The target is the HalOD1 output domain-containing protein from Natrinema, and the binder is a nanobody; residues are numbered sequentially along each chain as shown.

Target sequence: MGQGGSQIRENSVIHEIIKEVSDLENCDYTELPPLHDSIDTDALERVATSHATIHFTYCGYKVTVKNGNVIIDT

Starting nanobody: EVQLVESGGGLVQAGESLRLSCAASGSTGPFYWMGWYRQPPGKQREGVAAIEDGGLPMYAESVKGRFAISKANAKNTVYLQMNSLRPEDTAVYYCKVTLGRTSYWGQGTQVTVSS

Folding the sequences together gives this model.
């Protein structure tokens, strides 16, 4: 279970963020606010595998994106 | 109250295509998400595809690359283009939209794919 998202590596970081937050909220992801309200999703995908570290908040969770990896602080 | 009108279902042969449409009325949005779920015979309803207000699509792994979701904001309408259909895609397809956190469902349209 510590390798959650191994099948998701072919999916964008966007897909991973939405799925992980929906799991934390225990709801269907279509009940979440649009991710684009919290961050420019096109820009995030373009820089997600760069050396940059990106921090933002979505649904009250602190989201960190670095080198294609998503960490959501609870 | 939001009302949904689905169309485009039917009977097709494996490998063929169908396009589903769902028009929402009773609200101008914005809708958090508009999307499609399906219930195969004897199975639980499952998500197929959804598109958020900003245009970001999400797909079930089983349909990725074969189905394409899109929307026309001016018409409050979501579309599902279903290509390369397989018998396992046979299901009742339901439109779903969310206005804020409230979900609204269509009545469903039957899609049957024969081999």
């Amino acid at each position: 279970m510590g390798q959650g998202g191994s099948q998701i590596r072919e999916n964008s970081v966007i897909h991973e963020i939405i799925k992980e937050v929906s799991d934390l909220e225990n709801c269907d992801y279509t009940e979440l606010p649009p991710l684009h309200d919290s961050i420019d999703t096109d820009a995030l995908e373009r820089v997600a595998t760069s050396h940059a570290t990106i921090h933002f908040t979505y649904c009250g969770y602190k989201v960190t994106v670095k080198n294609g990896n998503v960490i959501i602080d609870t | 109250e939001v009302q949904l009108v689905e169309s485009g279902g039917g009977l097709v042969q494996a490998g063929e295509s169908l396009r589903l449409s769902c028009a929402a009325s009773g609200s101008t949005g914005p809708f958090y998400w508009m999307g499609w779920y399906r219930q195969p015979p004897g199975k639980q309803r499952e998500g197929v595809a959804a598109i958020e207000d900003g245009g970001l699509p999400m797909y079930a792994e089983s349909v990725k690359g074969r189905f394409a979701i899109s929307k026309a904001n001016a018409k409050n309408t979501v579309y599902l283009q279903m290509n390369s259909l397989r018998p396992e895609d046979t299901a009742v397809y339901y439109c779903k939209v969310t206005l804020g956190r409230t979900s609204y469902w269509g009545q469903g349209t039957q899609v049957t794919v024969s081999s």

Every structure here is a computed model, and every verdict on binding is read from the interfaces of those models, not from a measurement.

## Met58Phe in CDR2

The first substitution is Met58Phe. In the starting design, the nanobody's Met58 lies against His15 and Ile18 on a target helix and Tyr29 in the neighboring loop. Phenylalanine is also hydrophobic, but it swaps a flexible chain for a rigid ring.

Against the starting design, Met58Phe is predicted to lose on binding, and by a wide margin. Phe58 keeps all three neighbors and adds the target's Lys19, yet contacts fade elsewhere: the nanobody's Glu52 no longer reaches Pro34 or the backbone of Leu35, and Thr98 no longer rests on Thr30. The stiffer ring probably fits less easily here, at the expense of its surroundings.

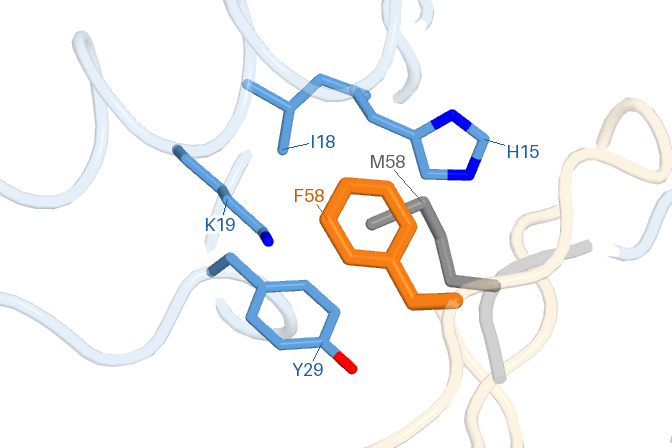
Close-up of Met58Phe, with the old side chain in gray, the new one in orange, and the target's His15, Ile18, Lys19 and Tyr29 in blue. In every panel, a dashed line is a polar contact in that particular model; only those that persist from model to model count as bonds in the text.

## Gly54Asp in CDR2

The next design makes the substitution Gly54Asp. Gly54 has no side chain; its own backbone hydrogen-bonds to the target's His36. Aspartate brings both bulk and a negative charge to that spot.

Should Gly54Asp be adopted, the target will be held far more weakly, according to the prediction. The model no longer settles on a reliable placement for the nanobody, so there are no new contacts to interpret. A plausible reason is that there is little room for a side chain where the glycine sits. Gly54 stays.

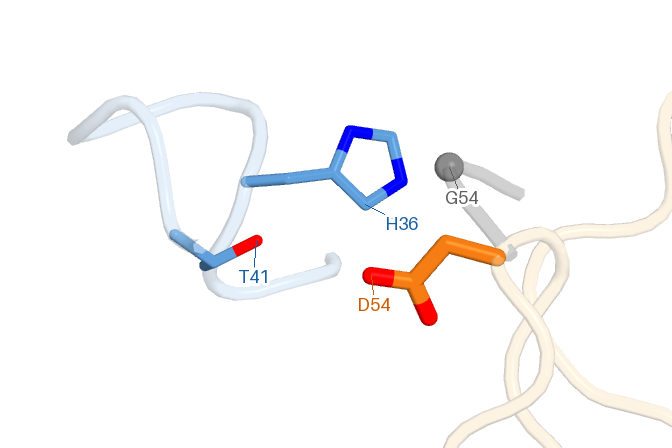
Close-up of Gly54Asp, showing the old and new residues with the target's His36 and Thr41.

## Tyr32Trp in CDR1

Tyr32Trp exchanges one aromatic residue for a larger one. The nanobody's Tyr32 covers Leu32, Pro33 and Pro34, a greasy stretch of target loop.

Relative to the working design, which is still the starting one, Tyr32Trp is predicted to bind better. Trp32 keeps those three neighbors and extends to the target's Glu31, while the nanobody's Arg101 gains a hydrogen bond to the backbone of Glu31. The broader aromatic surface likely suits this proline-rich loop. Trp32 is carried forward into the working design.

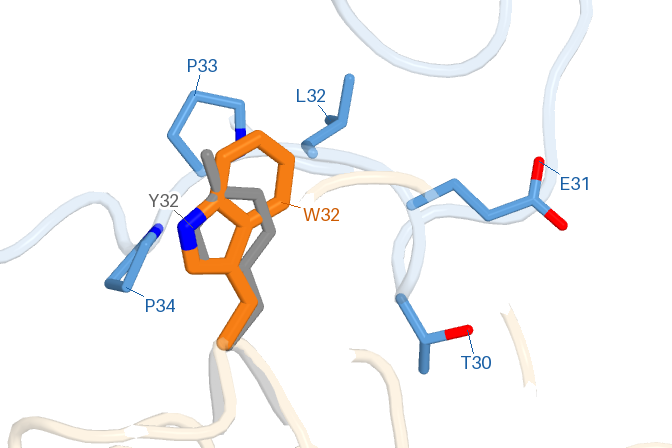
Close-up of Tyr32Trp, with the target's Thr30, Glu31, Leu32, Pro33 and Pro34 drawn around it.

## Met58Phe beside Trp32

Met58Phe now returns in the new setting. Met58 still sits against the target's His15, Ile18 and Tyr29, so the question is whether Trp32 changes what the ring does.

Against the working design, Met58Phe is again predicted to lose on binding. Phe58 touches the same three residues as methionine did, but the nanobody's Glu52 loses its contact with Pro34 and its hydrogen bonds to the backbone of Leu35 and His36. As before, the likely problem is the ring's shape rather than any lack of hydrophobic character. Met58 stays.

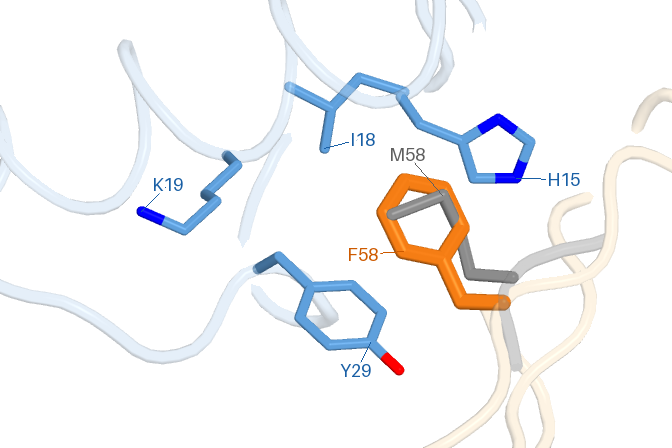
Close-up of Met58Phe in the design carrying Trp32, with the target's His15, Ile18, Lys19 and Tyr29.

## Asp53Ser in CDR2

Asp53Ser replaces a charged side chain with a small, neutral, polar one. The nanobody's Asp53 rests against the target's Pro34.

Should Asp53Ser be adopted, the target is predicted to be held about equally tightly. Ser53 only grazes Pro34, so some contact is given up at no evident cost. Proline offers nothing for a negative charge to pair with, which may be why losing the charge matters so little. The working design keeps Asp53.

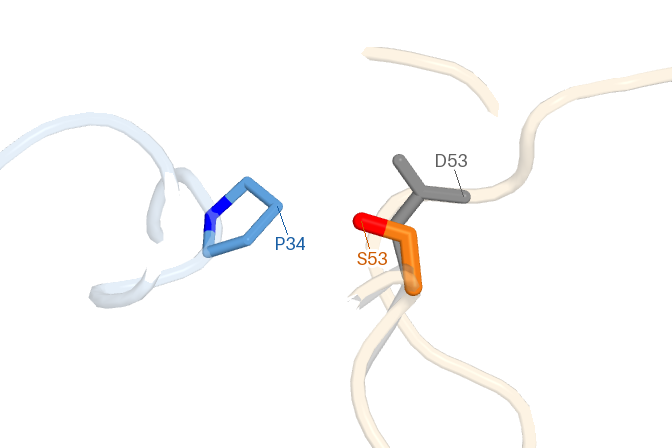
Close-up of Asp53Ser, with the target's Pro34.

## Trp33Ser in CDR1

Trp33Ser puts a very small side chain in place of a very large one. The nanobody's Trp33 lies across Ile18, Tyr29 and Thr30 of the target, and its side chain hydrogen-bonds to the backbone of Tyr29 and Leu32.

Relative to the working design, Trp33Ser is predicted to bind far worse. The model loses any dependable placement of the nanobody. Serine is far too small to cover the same surface, so the loss of a broad aromatic contact is the likely cause. Trp33 is retained.

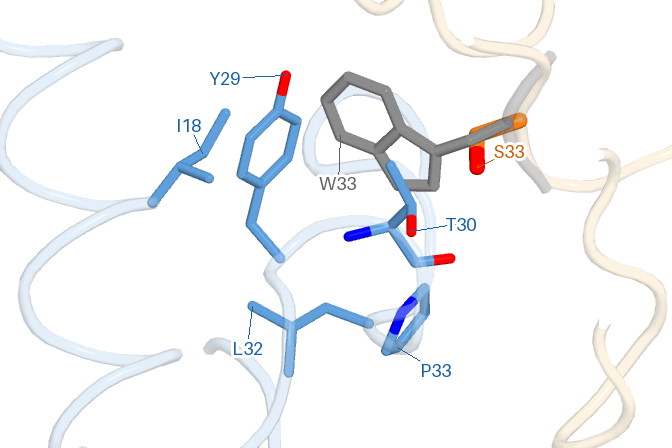
Close-up of Trp33Ser, with the variant laid onto the earlier design's pose and the target's Ile18, Tyr29, Thr30, Leu32 and Pro33 drawn.

## Thr98Ile in CDR3

Thr98Ile trades a hydroxyl-bearing side chain for a purely hydrophobic one. The nanobody's Thr98 rests on the target's Thr30 and hydrogen-bonds to that residue's backbone through its side chain.

Against the working design, Thr98Ile is predicted to lose on binding, and heavily. Again the modelling gives no trustworthy placement. Isoleucine cannot make the side-chain hydrogen bond, and its extra bulk may add to the trouble. Thr98 stays.

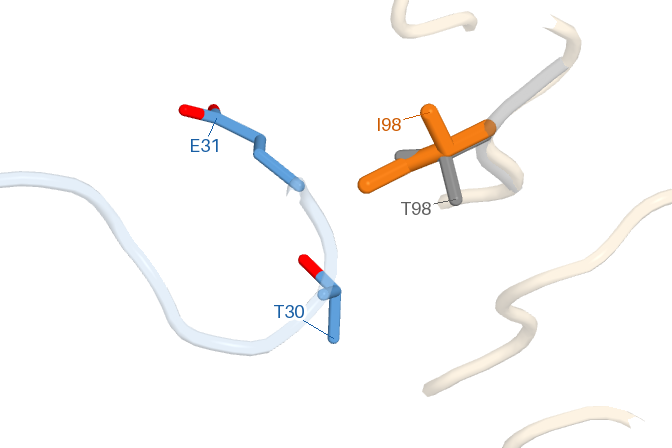
Close-up of Thr98Ile, with the variant laid onto the earlier design's pose and the target's Thr30 and Glu31 drawn.

## Glu52Gln in CDR2

Glu52Gln nearly preserves the size of the side chain but removes its negative charge. The nanobody's Glu52 touches Pro34 and hydrogen-bonds to the backbone of Leu35 and His36, where the target's loop runs into a helix.

Should Glu52Gln be adopted, the target is predicted to be held much more weakly. Gln52 still meets Pro34 and the Leu35 backbone but loses the bond to His36. Farther away, Lys96 loses a salt bridge with the target's Glu31, and Arg101 loses its hydrogen bond to that residue's backbone. With size nearly unchanged, the missing charge is the likeliest culprit, although the contacts do not show how it acts. Glu52 stays.

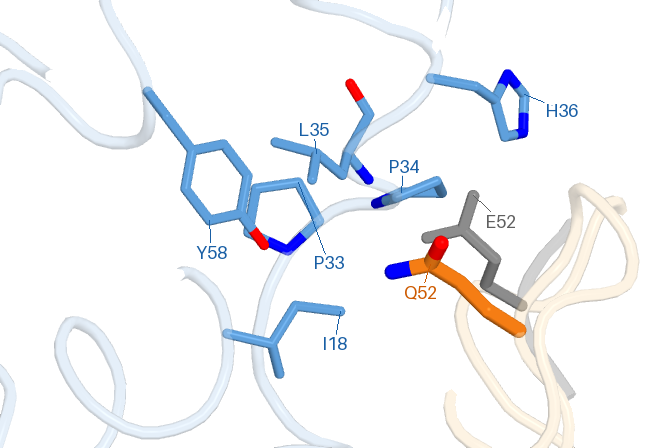
Close-up of Glu52Gln, with the target's Ile18, Pro33, Pro34, Leu35, His36 and Tyr58.

## Trp32Gln in CDR1

Trp32Gln tests the position that tryptophan took over from tyrosine. The nanobody's Trp32 covers Glu31, Leu32, Pro33 and Pro34 of the target; glutamine is polar and has no ring.

Relative to the working design, Trp32Gln is predicted to bind far worse. Gln32 keeps only Pro34. The neighboring Trp33 also loses its contact with Ile18 and its hydrogen bond to the Tyr29 backbone, and Asp53 draws away from Pro34. The likely reason is the loss of a large aromatic surface over a mostly hydrophobic loop. Trp32 remains.

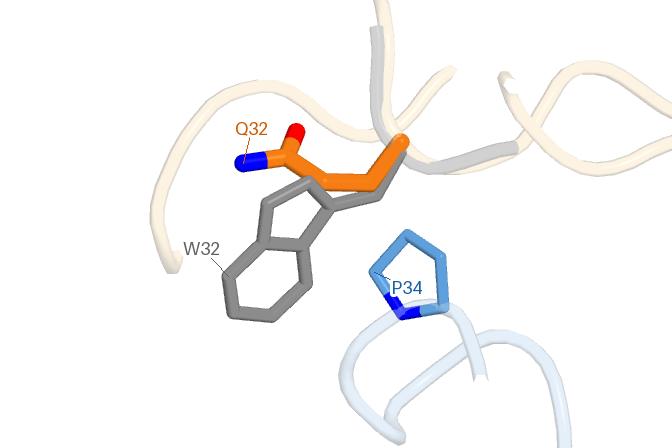
Close-up of Trp32Gln, with the old binder laid onto the new pose and the target's Pro34 drawn.

## Gly54Val in CDR2

Gly54Val revisits the glycine, this time with an uncharged side chain. In the present working design, the nanobody's Gly54 only skims the target's His36.

Against the working design, Gly54Val is predicted to lose on binding, again by a wide margin. Val54 actually makes fuller contact with His36, but Glu52 gives up its hydrogen bond to that residue's backbone. Since a neutral side chain fares badly here as well as a charged one, added bulk is a reasonable explanation for both. Gly54 stays.

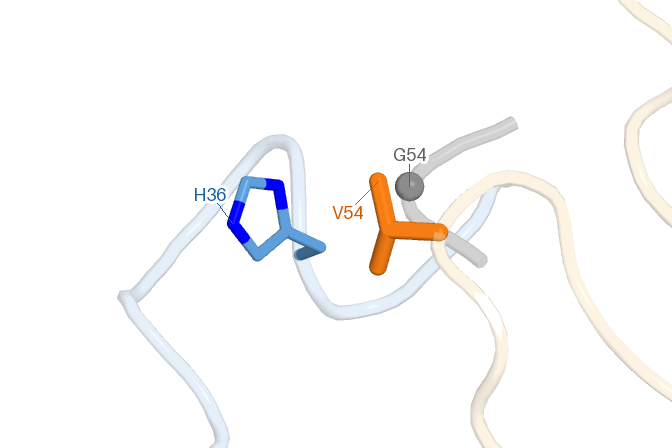
Close-up of Gly54Val, with the target's His36.

## Arg101Asp in CDR3

Arg101Asp reverses a charge. The nanobody's Arg101 forms a salt bridge with the target's Glu25 and hydrogen-bonds to the backbone of Glu31.

Should Arg101Asp be adopted, the target is predicted to be held about as tightly as before. Asp101 merely brushes Glu31, and the salt bridge is gone, but the nanobody's Ser103 picks up a hydrogen bond to Glu31. That new bond may offset part of the loss, though the contacts alone do not explain so even a result. Arg101 is kept.

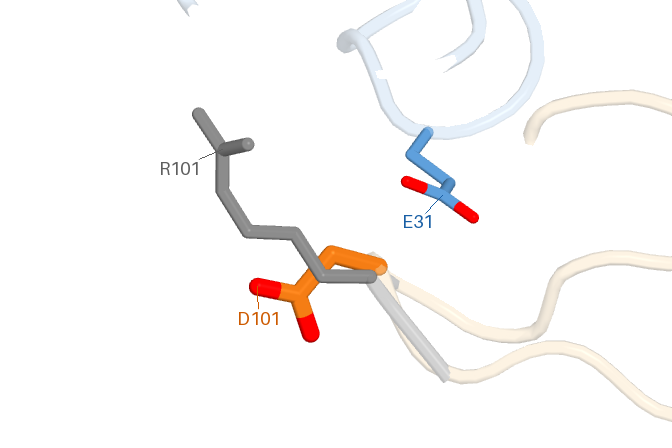
Close-up of Arg101Asp, with the old binder laid onto the new pose and the target's Glu31 drawn.

## Glu52Asp in CDR2

Glu52Asp keeps the negative charge but shortens the side chain. The nanobody's Glu52 again starts out against Pro34, with hydrogen bonds to the backbone of Leu35 and His36.

Relative to the working design, Glu52Asp is predicted to bind better. This is surprising from the contacts: Asp52 still meets Pro34 but makes neither hydrogen bond, Asp53 no longer rests firmly on Pro34, and Arg101 loses its salt bridge with Glu25. The modelled contacts do not account for the gain. Retaining the charge probably helps, in keeping with the poor showing of glutamine. Asp52 joins Trp32 in the working design.

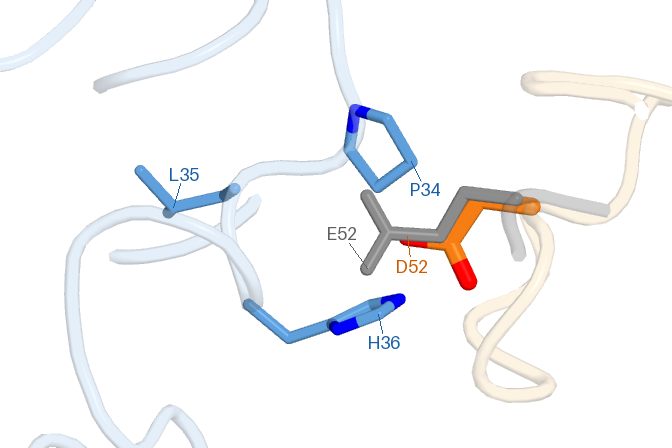
Close-up of Glu52Asp, with the target's Pro34, Leu35 and His36.

## Asp53Ser beside Asp52

Asp53Ser is tried again now that its neighbor is shorter. The nanobody's Asp53 makes only marginal contact with the target's Pro34 and His36.

Against the working design, Asp53Ser is predicted to tie on binding. Ser53 gains a hydrogen bond to His36, yet the prediction hardly moves. A small polar residue seems to serve about as well as a charged one at this spot. Asp53 remains.

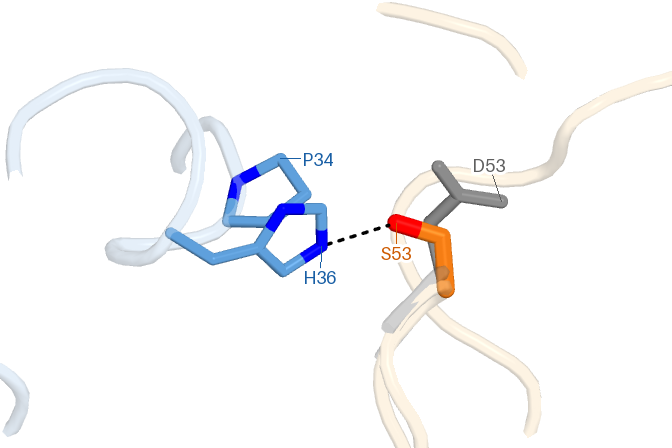
Close-up of Asp53Ser in the design carrying Asp52, with the target's Pro34 and His36.

## Pro57Ile in CDR2

Pro57Ile exchanges a ring-locked residue for a branched hydrophobic one. The nanobody's Pro57 reaches the target through its backbone, which hydrogen-bonds to His15.

Should Pro57Ile be adopted, the target is predicted to be held about equally tightly. Ile57 makes the same backbone hydrogen bond. Because that contact does not depend on the side chain, the small effect makes sense. Pro57 is kept.

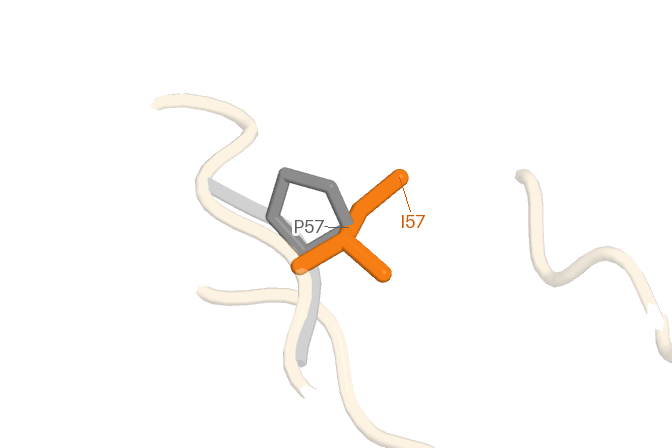
Close-up of Pro57Ile, where no target residue is close enough to be drawn.

## Arg101Tyr in CDR3

Arg101Tyr replaces a long, positively charged side chain with an aromatic one. In the working design, the nanobody's Arg101 hydrogen-bonds to the backbone of the target's Glu31.

Relative to the working design, Arg101Tyr is predicted to bind about the same. Tyr101 lightly touches Glu31 and Pro33 without that hydrogen bond, and Thr98 loses its packing against Thr30. Aspartate also left the prediction level here, so this position appears to depend little on any particular side chain. Arg101 stays.

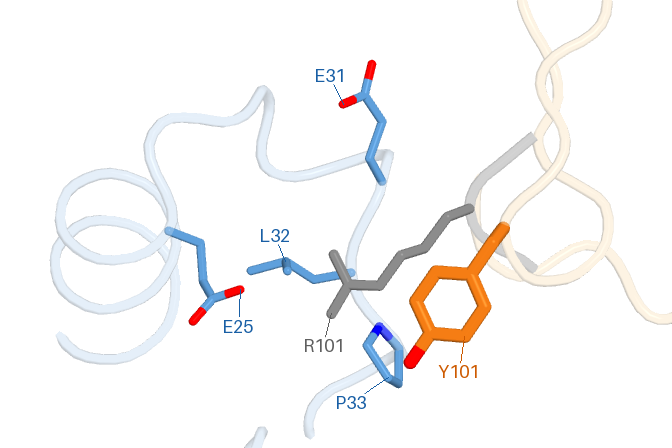
Close-up of Arg101Tyr, with the target's Glu25, Glu31, Leu32 and Pro33.

## Lys96Arg in CDR3

Lys96Arg preserves the positive charge in a larger side chain. The nanobody's Lys96 forms salt bridges with Asp28 and Glu31 of the target and a hydrogen bond to Thr30.

Against the working design, Lys96Arg is predicted to lose on binding. Arg96 reproduces all of those contacts; the one loss seen in the model is Arg101's hydrogen bond to the Glu31 backbone. The larger head group may fit less comfortably, but the contacts explain the drop only weakly. Lys96 is retained.

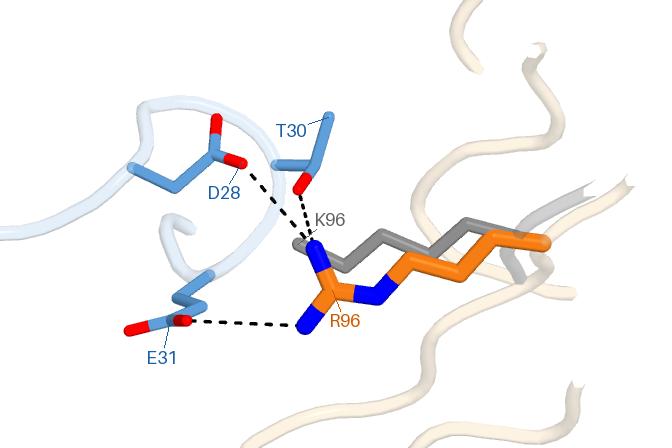
Close-up of Lys96Arg, with the target's Asp28, Thr30 and Glu31.

## Ser103Lys in CDR3

Ser103Lys introduces a long, positively charged side chain near an acidic residue. The nanobody's Ser103 scarcely meets the target's Glu31.

Should Ser103Lys be adopted, the target is predicted to be held about equally tightly. Lys103 packs against Glu31 and forms a salt bridge with it, but this brings no clear benefit. One possibility is that Lys96 already answers Glu31's charge. Ser103 remains.

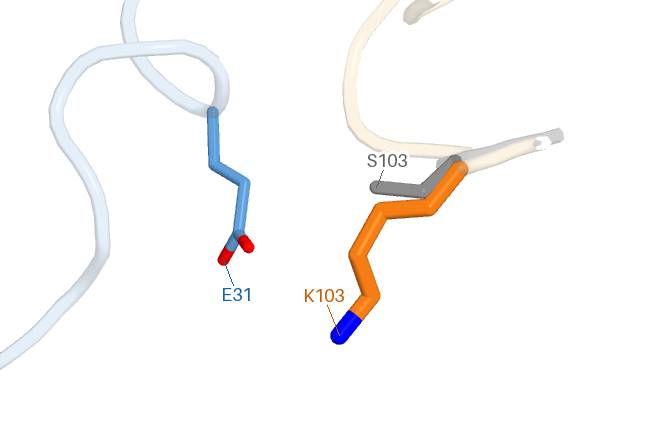
Close-up of Ser103Lys, with the target's Glu31.

## Asp52Tyr in CDR2

Asp52Tyr puts a bulky, neutral ring where the short acid sits. The nanobody's Asp52 rests against the target's Pro34.

Relative to the working design, Asp52Tyr is predicted to bind far worse. The model finds no dependable placement for the nanobody. Tyrosine both removes the negative charge and adds considerable size, and either could be responsible. Asp52 stays.

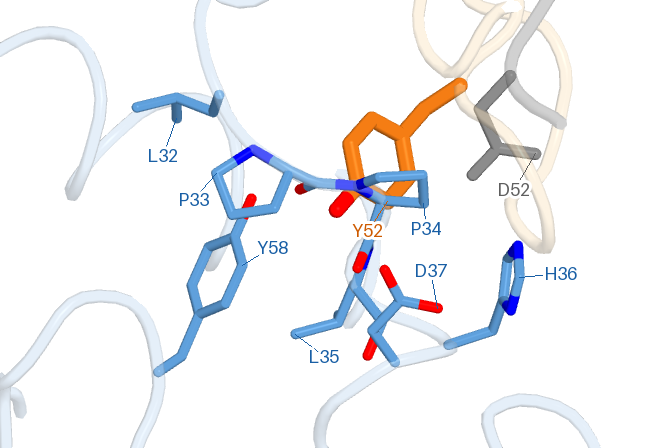
Close-up of Asp52Tyr, with the variant laid onto the earlier design's pose and the target's Leu32, Pro33, Pro34, Leu35, His36, Asp37 and Tyr58 drawn.

## The final design

The best design overall carries Tyr32Trp/Glu52Asp and is predicted to bind better than the starting nanobody.

Final nanobody: EVQLVESGGGLVQAGESLRLSCAASGSTGPFWWMGWYRQPPGKQREGVAAIDDGGLPMYAESVKGRFAISKANAKNTVYLQMNSLRPEDTAVYYCKVTLGRTSYWGQGTQVTVSS

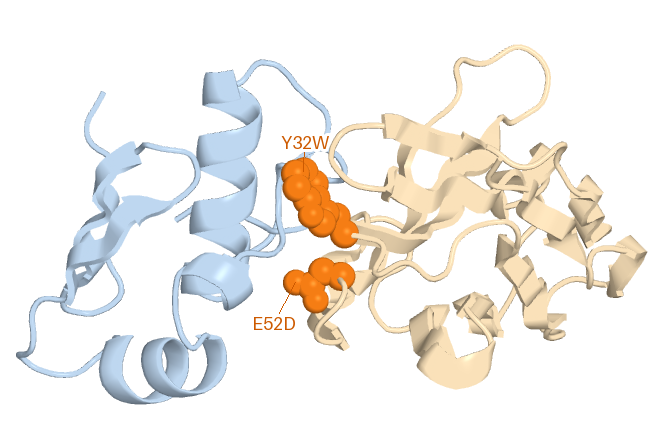
The whole final complex, with the target in pale blue, the nanobody in pale orange, and the side chains that differ from the start as orange spheres.

## What this target wants from a binder

The predictions favor large aromatic side chains at nanobody positions 32 and 33. Trp32 covers the target's Glu31 to Pro34 and is predicted to do better than tyrosine, while glutamine falls far behind; Trp33 covers Ile18, Tyr29 and Thr30, and serine is no substitute in the models. Position 58 favors flexible, hydrophobic methionine against His15, Ile18 and Tyr29, with phenylalanine falling short both times.

In CDR3, Lys96 suits the acidic pair Asp28 and Glu31, and arginine is predicted to be a poorer substitute despite having the same charge. Thr98 is best kept, with its small, hydrogen-bonding side chain against Thr30. Position 52 favors a negative charge, best on the short side chain of aspartate, though the contacts do not reveal why. Position 54 is best left as glycine, since both side chains tried there are predicted to be very costly.

Positions 53, 57, 101 and 103 are predicted to tolerate the changes tried, so they are likelier places to adjust other properties than to gain affinity. Ser103Lys adds a caution: an extra salt bridge need not improve predicted binding. The main things to avoid, as far as the predictions go, are bulk at 54, loss of charge at 52, and loss of aromatic surface at 32 or 33.